User: The target is holo-(acyl carrier protein) synthase 2 from Enterobacteriaceae: MATHFARGILKDGHLLSVRLSSTSHNIARQLPAYRRTRYLASRALLAELLFMLYGISELPEIVTQKEGKPFFKDSHLPDFSIAYAGNIVGVALTTEGQCGLDMELLRVLRNTPQATMMEKLSIYQ

The starting nanobody is: DVQLQASGGGSVQAGGSLRLSCVASQNVFSGYFSGWYRQVPGSQRERVALISSILEYYAGSVEGRFTISRDNAKNSIYLQMNNLKPEDSAVYYCRAFASRVYWGQGTQVTVSS

A model of the two together, with the target as the first chain:
Amino acid sequence: MATHFARGILKDGHLLSVRLSSTSHNIARQLPAYRRTRYLASRALLAELLFMLYGISELPEIVTQKEGKPFFKDSHLPDFSIAYAGNIVGVALTTEGQCGLDMELLRVLRNTPQATMMEKLSIYQ
Amino acid sequence: DVQLQASGGGSVQAGGSLRLSCVASQNVFSGYFSGWYRQVPGSQRERVALISSILEYYAGSVEGRFTISRDNAKNSIYLQMNNLKPEDSAVYYCRAFASRVYWGQGTQVTVSS
Repeated sequence: MATHFARGILKDGHLLSVRLSSTSHNIARQLPAYRRTRYLASRALLAELLFMLYGISELPEIVTQKEGKPFFKDSHLPDFSIAYAGNIVGVALTTEGQCGLDMELLRVLRNTPQATMMEKLSIYQ
Repeated sequence: DVQLQASGGGSVQAGGSLRLSCVASQNVFSGYFSGWYRQVPGSQRERVALISSILEYYAGSVEGRFTISRDNAKNSIYLQMNNLKPEDSAVYYCRAFASRVYWGQGTQVTVSS
């Protein structure tokens, strides 16, 4: 049983994954531009993480709800949570129950463009 | 043939920091997943942190404390380890994935209470 964390930087065209289905691309095309970039980046990050951990070659089907976080339709797959902070996307993945991920940029006061980030990963029974 | 040289290990008190470096003789870190594994005697190597063009991966046990980075110009990857704990004590191995898998010889990290 394990909990895993991955993060990536949102950039147009640089967070694509060959492991995304045509369904994921079609959903993204219907979103406003600012949400499209985040949607594709989070799904690419998740797909690459699943491939790295489990050898899963294509992102499995995800159920999206108006309330609550998305989840894999196949209940044998791990629970995951997605968060964003500025131009950073994060994904937590766990087989230890359910998880939630929060991310927040912490800025050093003035004179630096660099952001320090805090991640809060919660595991529920 | 590709050589990976890991360094930066040592002994440190709990709560301390170390920075590991891994230098390759060729450009092998710009491709797929590269990073750091660790091994305690009697156990299998476990993933610690990996980096690719898309993501940085961290095991849950080190998330928020360790940071992986890559400098392709220097054929190097690094692991910044902060707030070290006794359970972080292990031999740390760098790994590159290019045409095949390459391993460094390891660097010992020892964290005392």

Where do they meet?

Reply: All structures and binding effects here are computed, not measured. Numbering runs sequentially along each chain, without an antibody scheme.

The binder's CDR2 region pairs with a target strand: Glu56, Tyr58 and framework Gly60 form backbone hydrogen bonds with target Arg7, Phe5 and Thr3, respectively. Binder Leu55 and Tyr57 cover a mostly hydrophobic helical surface made of target Leu45, Glu48, Leu49, Met52 and Leu53.

User: Does mutating the binder with p.Leu55Ile/p.Glu56Asp/p.Tyr57Ile improve recognition of the target?

Reply: No, predicted recognition worsens sharply. This step alters both helix-covering residues and shortens the side chain that forms a salt bridge with target Arg7. No reliable binding arrangement emerges, and no single mutation can be blamed.

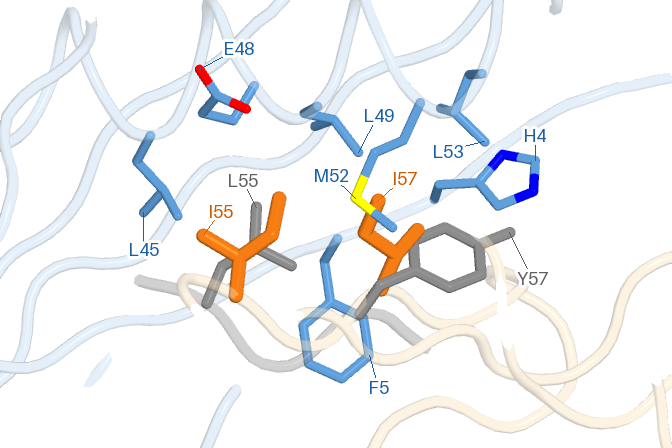
Binder p.Tyr57Ile/p.Leu55Ile near target His4, Leu45 and Met52, with old side chains gray, new ones orange and target residues blue. These views use one predicted model apiece and draw its polar contacts as dashes; the text goes by what most predictions agree on, which may be fewer bonds.

User: Does the p.Tyr57His variant still hold onto the target as well as before?

Reply: No, it is predicted to hold on far less well. Tyr57 hydrogen-bonds to target His4 and lies against Leu49, Met52 and Leu53. The variant's placement is uncertain, but the smaller, more polar histidine probably covers that greasy patch poorly.

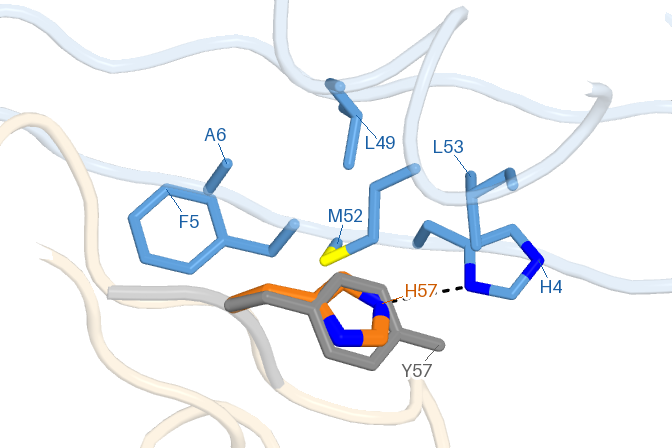
Binder p.Tyr57His beside target His4, Leu49, Met52 and Leu53.

User: Quick sanity check on p.Phe33Leu/p.Ile54Gly/p.Leu55Asn/p.Tyr57Thr: gain, loss, or wash?

Reply: A large predicted loss, with no dependable complex. In the starting design, Phe33 touches target Met52, and Ile54 touches target Leu15 and Glu48. Shrinking them while replacing both helix-covering residues plausibly strips away too much nonpolar surface.

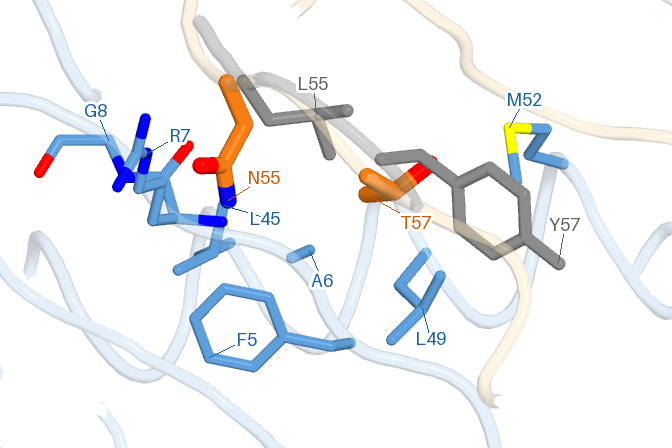
Binder p.Tyr57Thr/p.Leu55Asn, overlaid on the earlier pose, near target Leu45, Leu49 and Met52.

User: Is p.Leu55Asn alone likely to strengthen binding?

Reply: No, it is expected to weaken it greatly. Leu55 rests against target Leu45 and Glu48. The variant cannot be placed reliably, perhaps because burying a polar amide there costs hydrogen bonds to water.

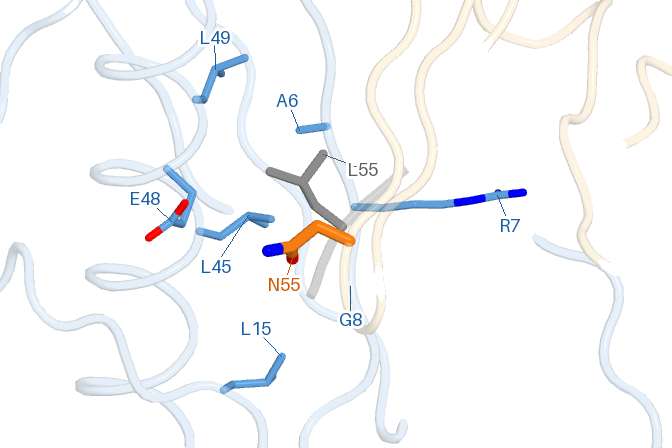
Binder p.Leu55Asn, overlaid on the earlier pose, near target Leu45 and Glu48.

User: Is binding impaired by p.Phe33Tyr/p.Tyr57Pro/p.Ala59Arg?

Reply: Yes, severely in the prediction, leaving the geometry unresolved. Phe33 meets target Met52, while Ala59 only grazes target Thr3. Proline removes Tyr57's aromatic ring and may distort the strand pairing, though its effect isn't isolated.

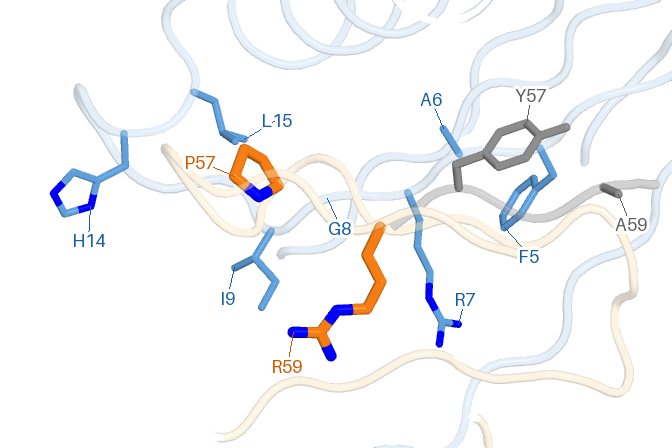
Binder p.Tyr57Pro/p.Ala59Arg, overlaid on the earlier pose, near target Phe5, Ala6 and Arg7.

User: Is p.Ile54Leu likely to make the binder stickier?

Reply: Yes, it is predicted to be stickier. Leucine keeps the contact with target Glu48, gives up Leu15 and gains a backbone hydrogen bond with target Ile9. Moving the side-chain branch outward may let the backbone pair further along the strand. This variant becomes the incumbent, the design on which new mutations are made.

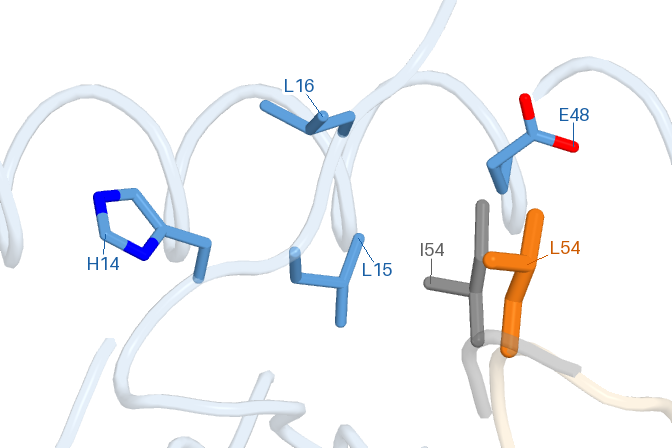
Binder p.Ile54Leu near target His14, Leu15 and Glu48.

User: Does p.Leu55Trp/p.Tyr58Phe/p.Ala59His confer improved recognition?

Reply: Yes, modelled recognition improves, making this the incumbent. Trp55 retains target Leu45 and Glu48 and also reaches Ala6, Leu49 and Met52. Phe58 preserves the contacts with target Phe5, and His59 only brushes the target.

Binder Arg47 gains a hydrogen bond to the backbone of target Met52, while Phe33 loses its contact and Leu54 lets go of target Ile9 and Glu48. The broad indole filling space between strand and helix is the likeliest benefit, but the three mutations arrive together.

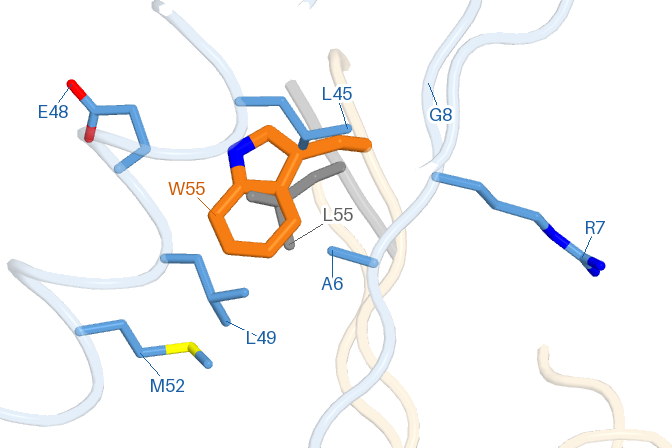
Binder p.Leu55Trp among target Ala6, Leu45, Glu48, Leu49 and Met52.

User: Does the p.Trp55Leu/p.Glu56Asp/p.His59Tyr variant hold on as well as the incumbent?

Reply: No, its predicted hold is weaker. The binder shifts, with Leu55 touching target Arg7, Leu15 and Leu45. Asp56 keeps the salt bridge and Tyr59 meets target His4, but these apparently cannot offset the reduced helix coverage.

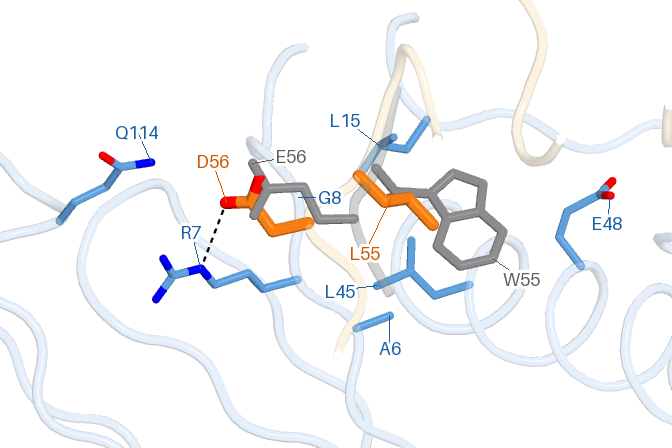
Binder p.Trp55Leu/p.Glu56Asp near target Arg7, Leu15 and Leu45.

User: Quick check on p.Ser53Asp/p.Leu54Ile/p.Trp55Leu/p.Phe58Tyr: gain, loss, or wash?

Reply: A predicted loss. Asp53 finds no lasting partner, Ile54 trades target His14 for Leu15 and Glu48, and Tyr58 keeps the strand pairing. Leu55 misses target Ala6, Leu49 and Met52, again suggesting that tryptophan's reach matters.

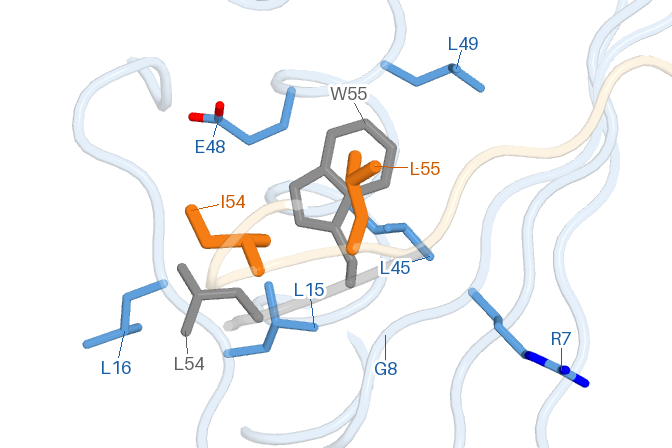
Binder p.Trp55Leu/p.Leu54Ile near target Leu15, Leu45 and Glu48.

User: Is p.Tyr32Arg/p.Trp55Arg/p.Phe58Tyr likely to strengthen binding?

Reply: No, computed binding is much weaker, with no trustworthy placement. Tyr32 skims target Glu48 and Trp55 lies against it, so arginines could in principle find an opposite charge. However, Trp55's other neighbors are nonpolar and probably tolerate a charge badly.

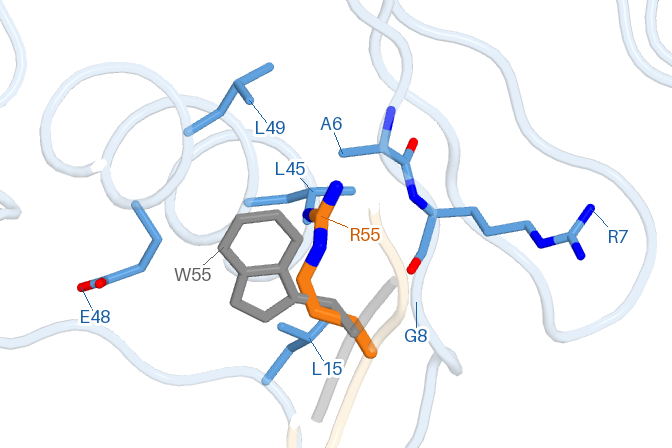
Binder p.Trp55Arg, overlaid on the earlier pose, near target Leu45, Glu48 and Leu49.

User: Is binding impaired by p.Leu50Asp/p.Glu56Tyr/p.Phe58Ile/p.His59Lys?

Reply: Yes, heavily, according to the prediction. The new contacts are uncertain, but the mutations put a charge where Leu50 meets target Met52, remove the acid paired with target Arg7 and take away the ring against target Phe5. Any of these could contribute.

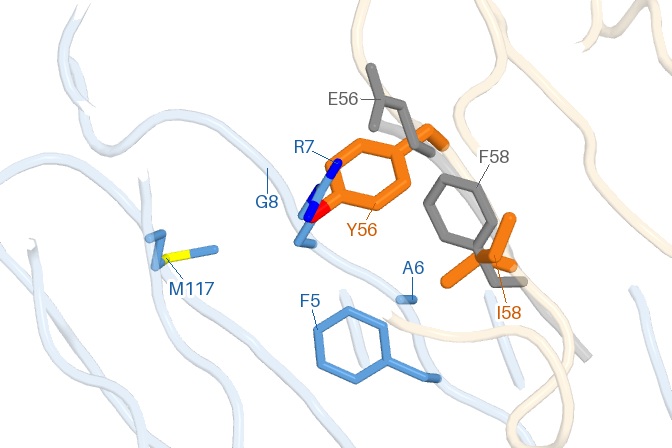
Binder p.Glu56Tyr/p.Phe58Ile, overlaid on the earlier pose, near target Phe5 and Arg7.

User: Is p.Phe33Gln/p.Leu50Thr/p.Leu54Ile/p.Phe97Asp likely to make the binder stickier?

Reply: Yes, it is modelled as stickier and becomes the incumbent. Ile54 adds target Leu15 to the His14 contact, and binder Tyr57 regains target Leu53. Binder Arg47 now leans on target Met52 instead of hydrogen-bonding to it. Gln33 and Thr50 merely graze that methionine, and Asp97 has no stable target partner. These contacts don't clearly explain the gain.

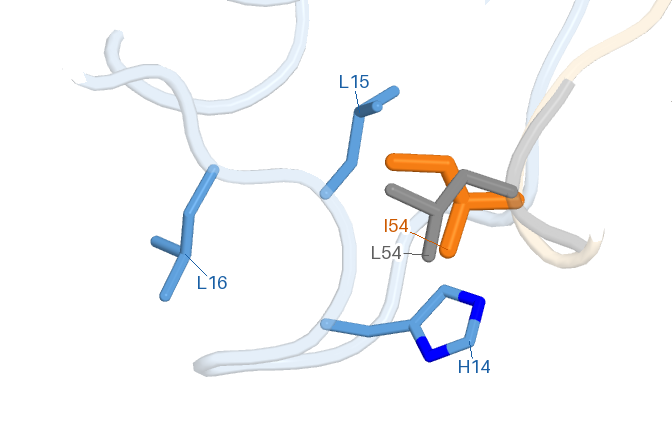
Binder p.Leu54Ile beside target His14, Leu15 and Leu16.

User: Does p.Ile54Phe/p.Trp55Tyr/p.Tyr57Ser/p.Phe58Leu improve recognition?

Reply: No, predicted recognition is far worse, and no convincing complex forms. Trp55, Tyr57 and Phe58 all become smaller, which probably uncovers much of the target's helix and strand.

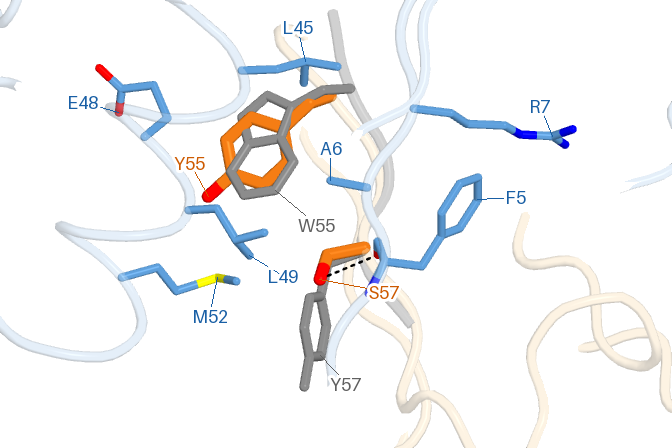
Binder p.Trp55Tyr/p.Tyr57Ser near target Ala6, Leu45, Leu49 and Met52.

User: Does the p.Ser53Asp variant still hold on as well?

Reply: Yes, about as well in the prediction, so the incumbent stays. Serine and aspartate both just brush target His14, suggesting a peripheral position. Binder Glu63 loses its packing against target Glu119 at no evident cost.

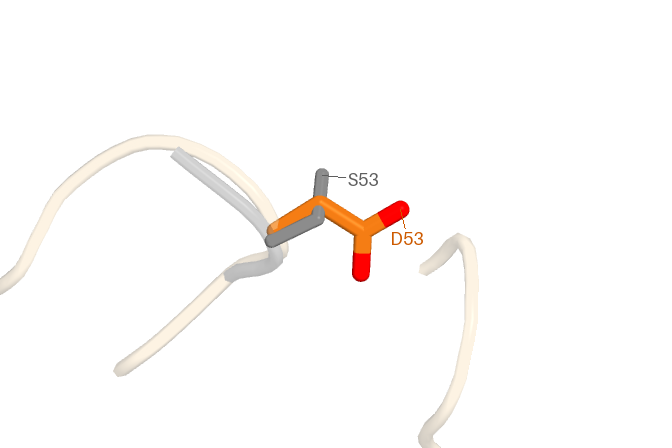
Binder p.Ser53Asp, with no target residue close enough to draw.

User: And p.Ser53Asn/p.Tyr57Phe/p.Phe58Asp: gain, loss, or wash?

Reply: A large computed loss, without a settled binding mode. Position 57 loses the hydroxyl available to bond with target His4, and a charge replaces the ring against target Phe5. Both seem likelier causes than the peripheral Asn53.

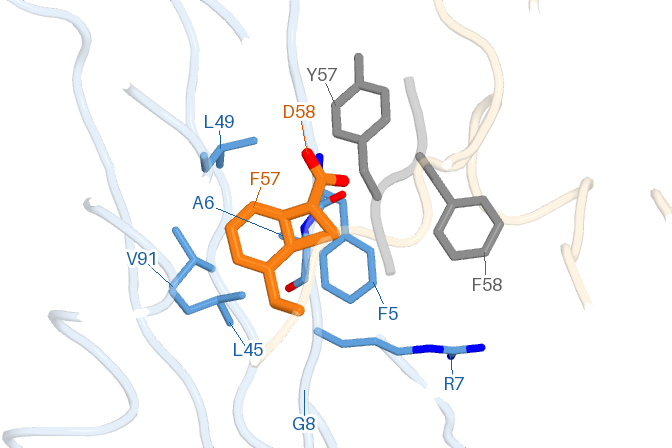
Binder p.Tyr57Phe/p.Phe58Asp, overlaid on the earlier pose, near target Phe5, Ala6 and Leu49.

User: Is p.Glu56Ala/p.Tyr57Phe/p.Phe58Tyr likely to strengthen binding?

Reply: No, it is predicted to weaken it greatly. Backbone pairing survives, but the salt bridge to target Arg7 and the hydrogen bond to target His4 disappear. Phe57 settles against target Ala6, Glu48 and Leu49, all of which Trp55 loses. The missing polar contacts may be what keeps the two rings in place.

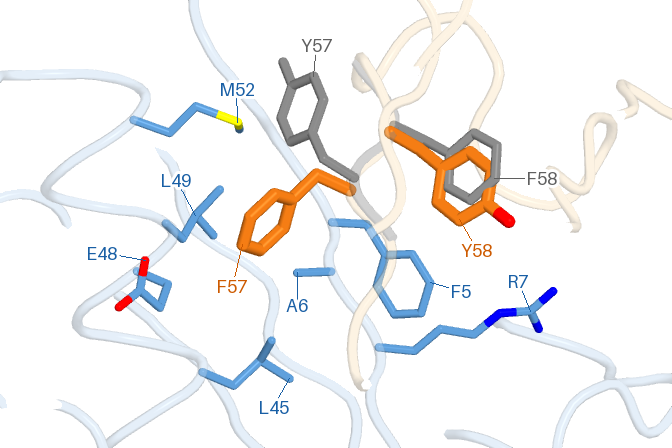
Binder p.Tyr57Phe/p.Phe58Tyr near target Phe5, Ala6, Glu48 and Leu49.

User: Is binding impaired by p.Thr50Leu/p.Trp55Leu/p.Phe58Tyr?

Reply: Yes, predicted binding is impaired. Leu50 recovers packing against target Met52 as binder Arg47 loses it, and Tyr58 keeps the strand contacts. Leu55 falls short of target Ala6 and Leu49, which probably accounts for part of the loss.

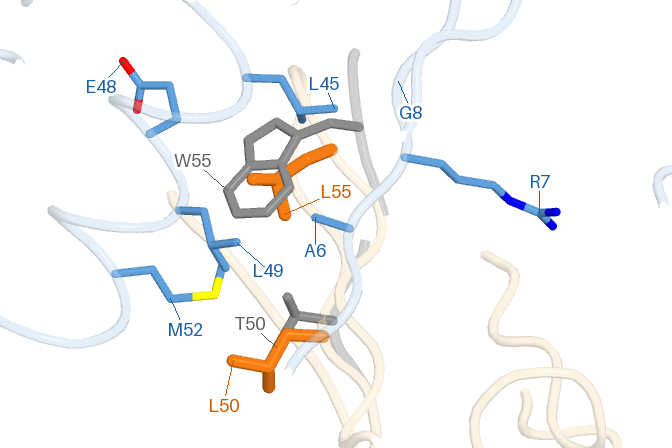
Binder p.Trp55Leu/p.Thr50Leu near target Ala6, Leu45, Leu49 and Met52.

User: Which design comes out best overall?

Reply: The incumbent from the p.Phe33Gln/p.Leu50Thr/p.Leu54Ile/p.Phe97Asp step, which is predicted to bind far better than the start: DVQLQASGGGSVQAGGSLRLSCVASQNVFSGYQSGWYRQVPGSQRERVATISSIWEYFHGSVEGRFTISRDNAKNSIYLQMNNLKPEDSAVYYCRADASRVYWGQGTQVTVSS

Its net mutations are p.Phe33Gln/p.Leu50Thr/p.Leu55Trp/p.Tyr58Phe/p.Ala59His/p.Phe97Asp, with position 54 back to isoleucine. Its interface is modelled with confidence.

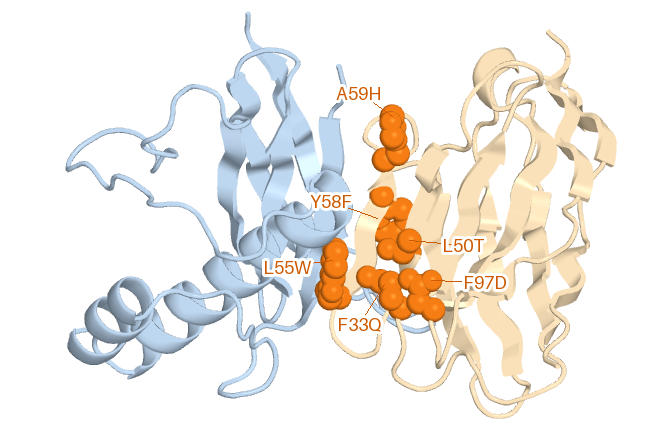
The final complex, with the target pale blue, the binder pale orange and side chains that differ from the start as orange spheres.

User: What does this target want from a binder?

Reply: The predictions favor a binder whose backbone at 56, 58 and 60 pairs with target Arg7, Phe5 and Thr3. Facing the helix, they favor a large hydrophobic ring at 55, tryptophan, and tyrosine at 57, which combines packing with a hydrogen bond to target His4. Along the strand, they favor an acid at 56 for target Arg7 and an aromatic ring at 58 for target Phe5, though both inferences rest on combined mutations. Isoleucine or leucine suits 54, and 53 tolerates aspartate.

They disfavor asparagine or arginine at 55, shrinking the aromatic cluster, and replacing Tyr57: every variant lacking that tyrosine fares far worse.